Nanobody changes against a J domain-containing protein

The binder covers a surface of helices and an adjoining loop, where hydrophobic side chains lie among polar and charged ones. The target is a J domain-containing protein from Gammaproteobacteria, and the binder is a 115-residue nanobody, numbered sequentially rather than by an antibody scheme.

Target sequence: MEKFSWLLMDSDKLEESFQELRILVPKELGLEGLLTIDRKEDLLKVIDSYRKSVEFYSKDKYFISEKRKLAFLLKKHEKGVFDKELGITKKHYIDKVAAKEWKAKLAKEFHPDKNQGDTSLDYDEITSYINKIYNRMVGKA

Starting binder: QVQLVESGGGLVQAGGSLRLSCAASGFTFSPIFMAWYRQAPGKEREWVAAIIVALDSTKYADSVKGRFTISRDNAKNTVYLQMNSLKPEDTAVYYCYVLSASRYWGQGTQVTVSA

Folding the sequences together gives this model.
């Protein structure tokens, strides 16, 4: 399980993974030995609290919206982390047409020309992340 | 961006009391965990008391249970440490710690307990 991947899990997956996450979440927060999670509802409370904290901290150019979530995920994408959340499947790594369609969809949403009035995100930077992921899909990276 | 400022330290005789305050400031602030640590001369920093904000629970190191109380004033973004029945071994620099999206430490406030 990749570090902090639990931030994006839905409630069903969180409950399904409870025995692993009750140990992993305190450890990844740096609270091993101080934070003890005994119940599934407590796990959800801790994760939800950290999600809210990340939303407040994201004044670092990210909106609280689906667009801002995608921008954050594109920035943090490394070695397939968040593929599912970014709409990436194994097909995108073997089918160049699928990879190009994925790139075109995201590039359209984050194109600097279509977002000129929004200075809260660096659309050139986001576009570079999209291109980096695409190049990895088609074997140019 | 988030700043933590401790206050309330000083010199006190054994058996006495002090109340430490840690005021947090910043334009966005949503803590998960708030704590006091201390560091005596020549020793490593050690955890003293904590609030797990998400769970509305508190936790104390064995050495301070029953003597120290951690509390929070949500309206003022302030965490407190009430220290009663102080002992010379409580002498240390006390640090406020807050975990949110990032980790924040205060500058420390000196507590000296004389025999």
């Amino acid at each position: 399980m990749e570090k902090f991947s639990w931030l994006l899990m839905d409630s069903d997956k969180l409950e399904e993974s409870f025995q692993e996450l009750r140990i992993l979440v305190p450890k990844e927060l740096g609270l091993e030995g101080l934070l003890t999670i005994d119940r599934k509802e407590d796990l959800l409370k801790v994760i939800d609290s950290y999600r809210k904290s990340v939303e407040f901290y994201s004044k670092d150019k990210y909106f609280i919206s689906e667009k801002r979530k995608l921008a954050f995920l594109l920035k943090k994408h490394e070695k397939g982390v968040f593929d599912k959340e970014l709409g990436i499947t194994k097909k995108h790594y073997i089918d160049k047409v699928a990879a190009k369609e994925w790139k075109a969809k995201l590039a359209k949403e984050f194109h600097p020309d279509k977002n000129q009035g929004d200075t809260s995100l660096d659309y050139d930077e986001i576009t570079s992340y999209i291109n980096k992921i695409y190049n990895r899909m088609v074997g140019k990276a | 961006q988030v700043q933590l400022v401790e206050s309330g330290g000083g010199l006190v005789q054994a058996g006495g009391s002090l109340r430490l305050s840690c005021a947090a400031s910043g334009f966005t602030f949503s803590p998960i965990f708030m704590a006091w640590y201390r560091q005596a001369p020549g020793k490593e920093r050690e955890w003293v008391a904590a609030i797990i904000v998400a769970l509305d629970s508190t936790k104390y190191a064995d050495s301070v249970k029953g003597r120290f109380t951690i509390s929070r004033d949500n309206a003022k973004n302030t965490v407190y440490l009430q220290m009663n029945s102080l002992k010379p071994e409580d002498t240390a620099v006390y640090y406020c710690y807050v975990l949110s999206a990032s980790r924040y430490w205060g500058q420390g406030t000196q507590v000296t307990v004389s025999a």

All structures and binding outcomes here are computed, with no experiment behind them. Each mutant is made from and compared with the reference, the best design so far, and its changes are carried forward only if it becomes the new reference.

1. What is the net effect of L55W on binding? Result: A large predicted loss. In CDR2, the binder's Leu55 rests against target Asp42, Lys45 and Val46. With tryptophan there, the binder cannot be placed reliably on the target. The bulky indole may fit this stretch of helix less well than leucine does.

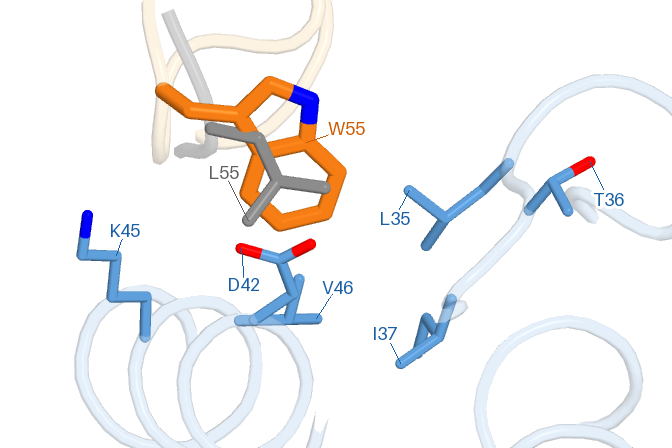
L55W is shown with the old side chain in gray, the new one in orange, and target residues, including Asp42, Lys45 and Val46, in blue. These views use one predicted model apiece and draw its polar contacts as dashes; the text counts only contacts that most of the models share.

2. Should F27Y be avoided? Result: Not necessarily; it is predicted to be neutral. Neither phenylalanine nor tyrosine at this CDR1 position keeps a steady contact with the target, so the added hydroxyl probably has little to act on.

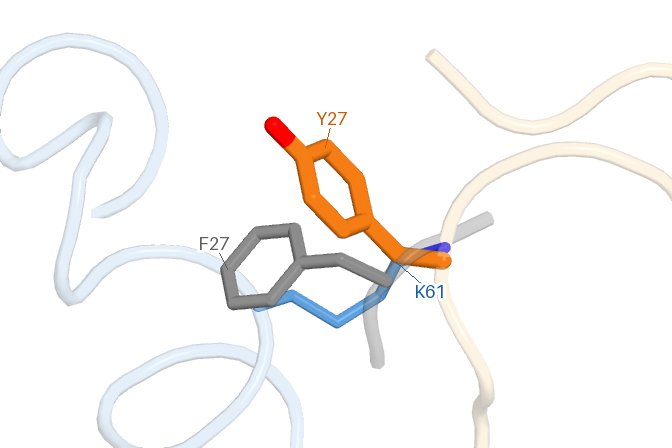
F27Y is shown near target Lys61, with the old binder laid onto the new pose.

3. Is the binder weaker or stronger with S100T? Result: Neither, as modelled. In CDR3, Ser100 only grazes target Tyr50 and Ser53, whereas threonine, with its extra methyl group, leans on target Tyr57. The new contact brings no clear advantage.

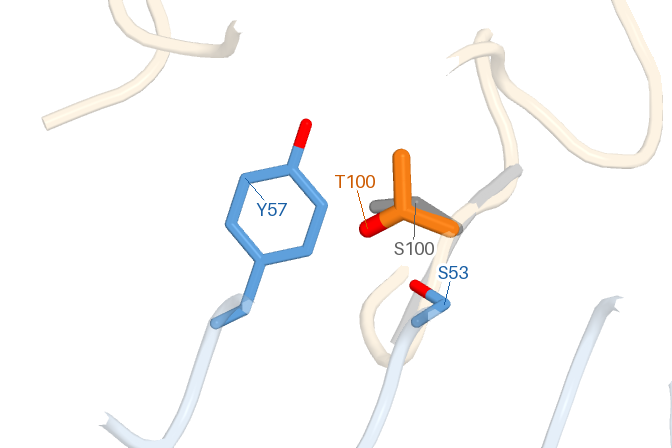
S100T is shown with target Ser53 and Tyr57.

4. Is L99F expected to increase affinity for the target? Result: No; a decrease is expected. Leu99 in CDR3 sits against target Leu31. Phenylalanine keeps that contact and also reaches target Leu29 and Tyr50, so the contacts alone do not explain the loss. A flat, rigid ring may suit this hydrophobic patch less well than a branched chain.

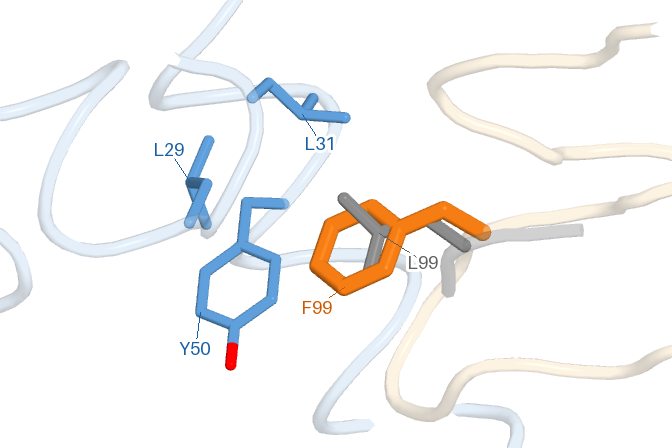
L99F is shown with target Leu29, Leu31 and Tyr50.

5. Does T28I raise binding? Result: It does in the prediction, and this mutant becomes the reference. Thr28 in CDR1 lies against target Phe56, while isoleucine merely brushes target Tyr57. Its neighbours do more: the backbones of binder Phe27 and Phe29 now hydrogen-bond to Tyr57, and Phe29 meets Phe56. The benefit probably comes from how the whole loop settles.

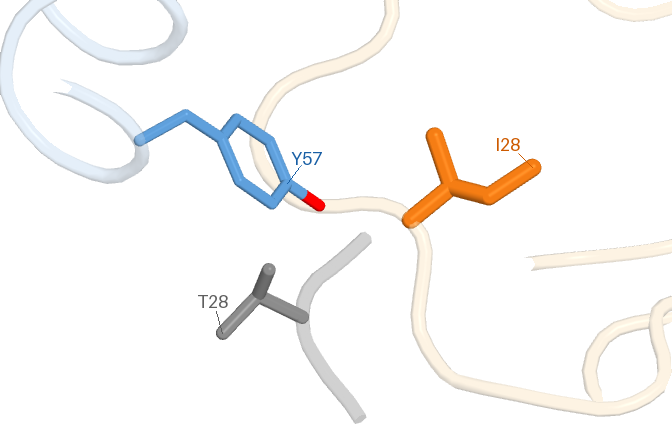
T28I is shown near target Tyr57, with the old binder laid onto the new pose.

6. What is the net effect of L55W on the reference that carries Ile28? Result: A net loss in predicted binding. Like the CDR2 leucine, tryptophan touches target Asp42 and Val46, but it trades target Lys45 for Leu35. This suggests that the larger side chain sits differently and matches the helix less well.

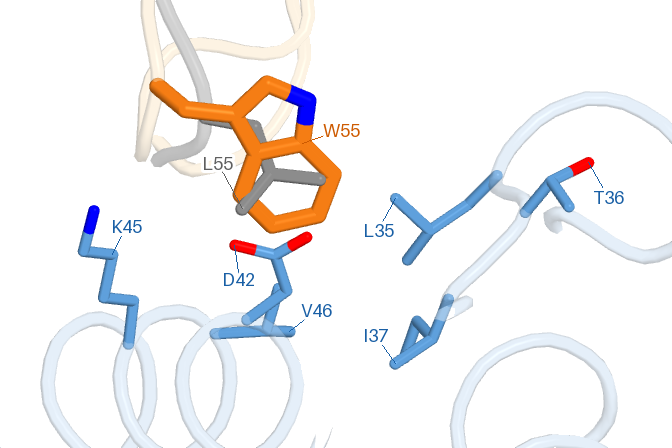
L55W is shown near target Leu35, Asp42, Lys45 and Val46, with the old binder laid onto the new pose.

7. Should F33V be avoided? Result: No, it boosts computed binding and gives the new reference. Valine at this CDR1 position keeps phenylalanine's contacts with target Leu31 and Leu34. Binder Ala50 now reaches Leu34 and binder Phe27 meets target Phe56, although binder Ile52 loses target Leu35. The smaller hydrophobic side chain may let the target's loop nestle closer.

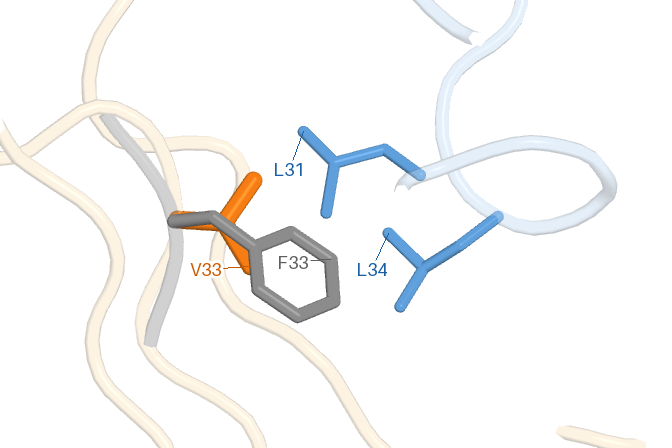
F33V is shown with target Leu31 and Leu34.

8. Is the binder weaker or stronger with I28T? Result: Weaker, as modelled, so Ile28 stays. The restored threonine regains target Phe56, but binder Phe27 loses that ring, and binder Phe29 gives up both its packing and its backbone hydrogen bond with target Tyr57. This supports the idea that position 28 acts through its CDR1 neighbours.

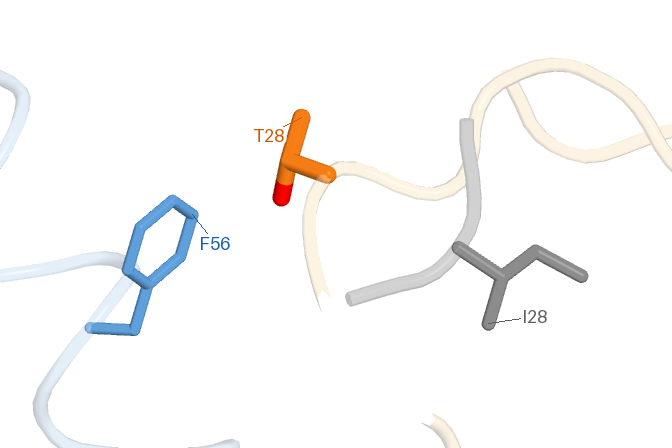
I28T is shown near target Phe56, with the old binder laid onto the new pose.

9. Is I32L/K59N expected to increase affinity? Result: Yes, an increase is expected, and both changes enter the reference. In CDR1, Ile32 contacts target Ser49 and Tyr50, whereas leucine turns to target Val46. In CDR2, asparagine keeps lysine's hydrogen bonds to the backbone of target Gly33 and Leu34, using a shorter, uncharged side chain. Binder Ile52 regains target Leu35, while binder Ser30 and Ala54 ease off target Lys52 and Val46, respectively. Neither change can be credited alone.

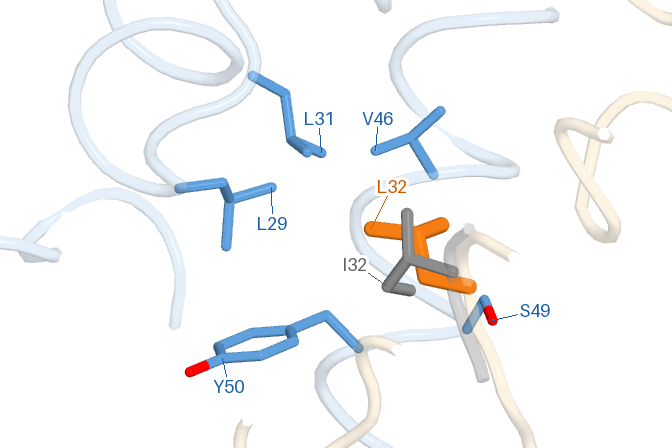
I32L is shown with target residues including Val46, Ser49 and Tyr50.

10. Does L55P raise binding? Result: It doesn't; predicted binding falls sharply. Leu55 in CDR2 covers target Asp42, Lys45 and Val46, but the proline mutant yields no trustworthy bound arrangement. Proline has less reach and constrains the backbone, so it may both forfeit the packing and distort the loop.

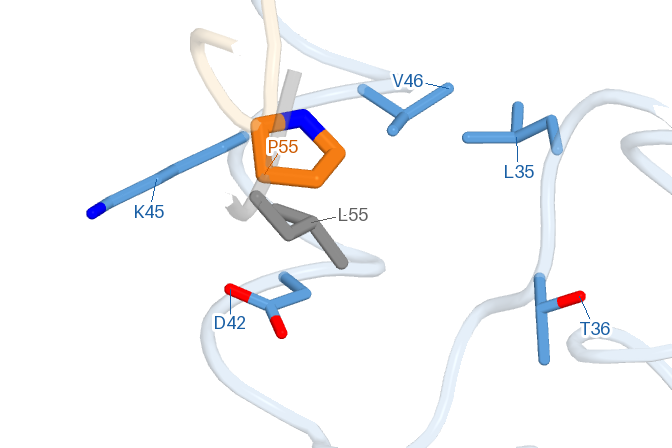
L55P is shown with target residues including Asp42, Lys45 and Val46.

11. What is the net effect of I52V/N59G on binding? Result: A large computed loss. Both changes are in CDR2. Valine preserves isoleucine's contact with target Leu35, but glycine cannot replace asparagine's hydrogen bonds to target Gly33 and Leu34. Binder Ser30 also loses its hydrogen bond to target Ser49 and its packing against target Ser53, while binder Ser100 gains a hydrogen bond to Ser53. Losing the asparagine is a plausible cause, though the valine may contribute.

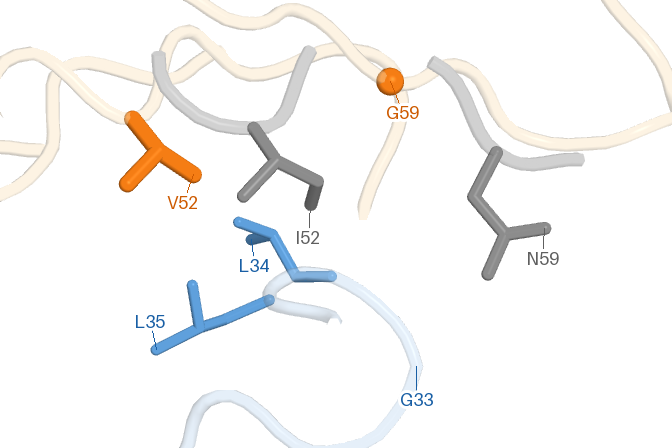
I52V/N59G is shown with target Gly33, Leu34 and Leu35.

12. Should S30Y be avoided? Result: Not necessarily; predicted binding is about the same, and the reference stands. Ser30 in CDR1 hydrogen-bonds to the backbone of target Ser49 and touches target Ser53. Tyrosine drops that bond but spreads over target Lys52, Ser53 and Phe56. Binder Ala54 gains target Val46, and binder Phe29 loses Lys52. The gains and losses appear to cancel.

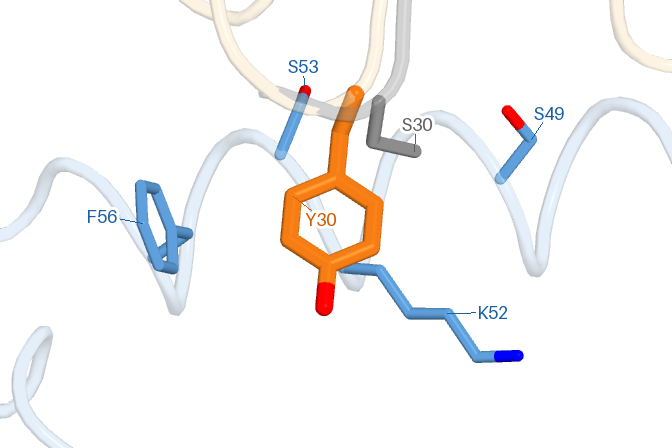
S30Y is shown with target Ser49, Lys52, Ser53 and Phe56.

13. Is the binder weaker or stronger with P31I/Y97R? Result: Weaker, by prediction. Proline and isoleucine at CDR1 position 31 both just skim target Ser49. In CDR3, arginine exchanges tyrosine's faint contact with target Leu31 for a hydrogen bond to the backbone of target Gly30, and binder Ser30 in CDR1 gains target Lys52. These contacts do not account for the decline, and either change could be responsible.

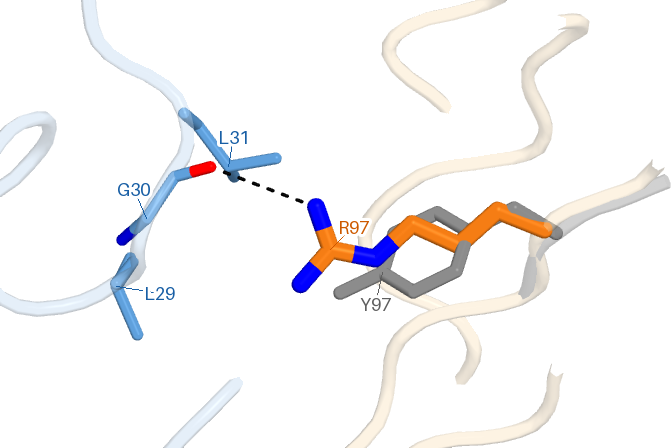
Y97R is shown with target Leu29, Gly30 and Leu31.

14. Is N59D expected to increase affinity? Result: No; a decrease is expected. Asn59 in CDR2 hydrogen-bonds to the backbone of target Gly33 and Leu34, while aspartate hardly reaches Leu34. A new hydrogen bond from binder Trp47 to Gly33 and contact between binder Ala54 and target Val46 do not compensate. Aspartate resembles asparagine in shape but lacks its donor group, which suggests that the target's backbone carbonyls need a donor here.

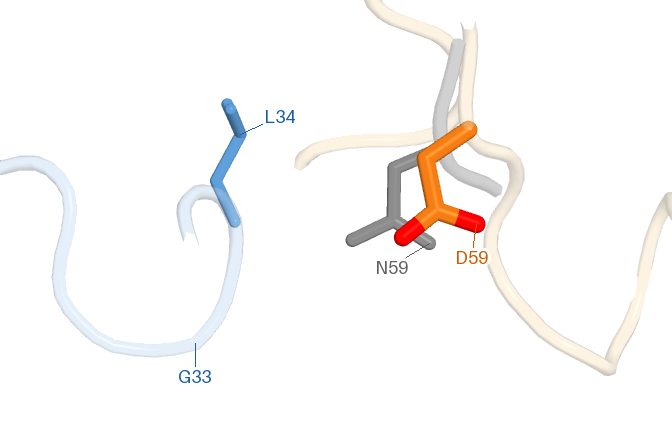
N59D is shown with target Gly33 and Leu34.

15. Does F29N/A54R raise binding? Result: It doesn't; modelled binding drops steeply. Phe29 in CDR1 lies across target Lys52, Phe56 and Tyr57, with its backbone hydrogen-bonded to Tyr57, while asparagine retains only Phe56. In CDR2, Ala54 lightly touches target Lys45, Val46 and Ser49, whereas arginine presses against Lys45 and Ser49. Binder Ser30 also loses its hydrogen bond to Ser49. Lost aromatic packing and a positive charge beside Lys45 could each hurt, but their effects cannot be separated.

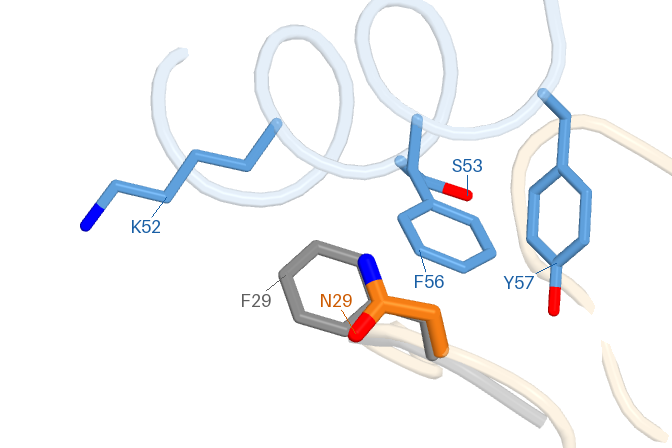
F29N is shown with target Lys52, Ser53, Phe56 and Tyr57.

The best design overall is mutant 9, which carries T28I/I32L/F33V/K59N. It is predicted to bind far better than the starting binder, and its interface is modelled with confidence.

Final binder: QVQLVESGGGLVQAGGSLRLSCAASGFIFSPLVMAWYRQAPGKEREWVAAIIVALDSTNYADSVKGRFTISRDNAKNTVYLQMNSLKPEDTAVYYCYVLSASRYWGQGTQVTVSA

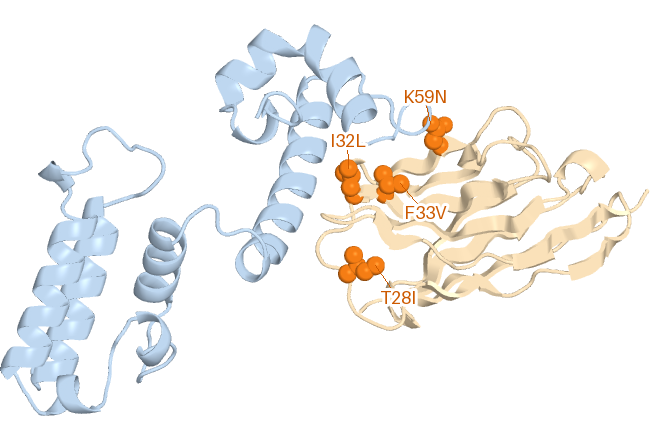
The final complex is shown with the target in pale blue, the binder in pale orange, and the side chains that differ from the start as orange spheres.

Against the target's Leu31, Leu34 and Leu35, the predictions favor hydrophobic cover from binder Val33, Tyr37, Trp47, Ala50, Ile52 and Leu99. Aliphatic side chains fare better than phenylalanine at binder positions 33 and 99. The backbone of the same target loop appears to want a hydrogen-bond donor, such as asparagine, at binder position 59.

Along the target's helix, the favored design places binder Leu32 and Leu55 on target Val46, and binder Phe29 and Ala101 against target Tyr57, with the Phe29 ring also covering target Phe56. Isoleucine is preferred to threonine at binder position 28, apparently for its effect on the loop, while position 30 accepts serine or tyrosine. The predictions argue against tryptophan or proline at binder position 55, aspartate at 59, and the combinations I52V/N59G, P31I/Y97R and F29N/A54R.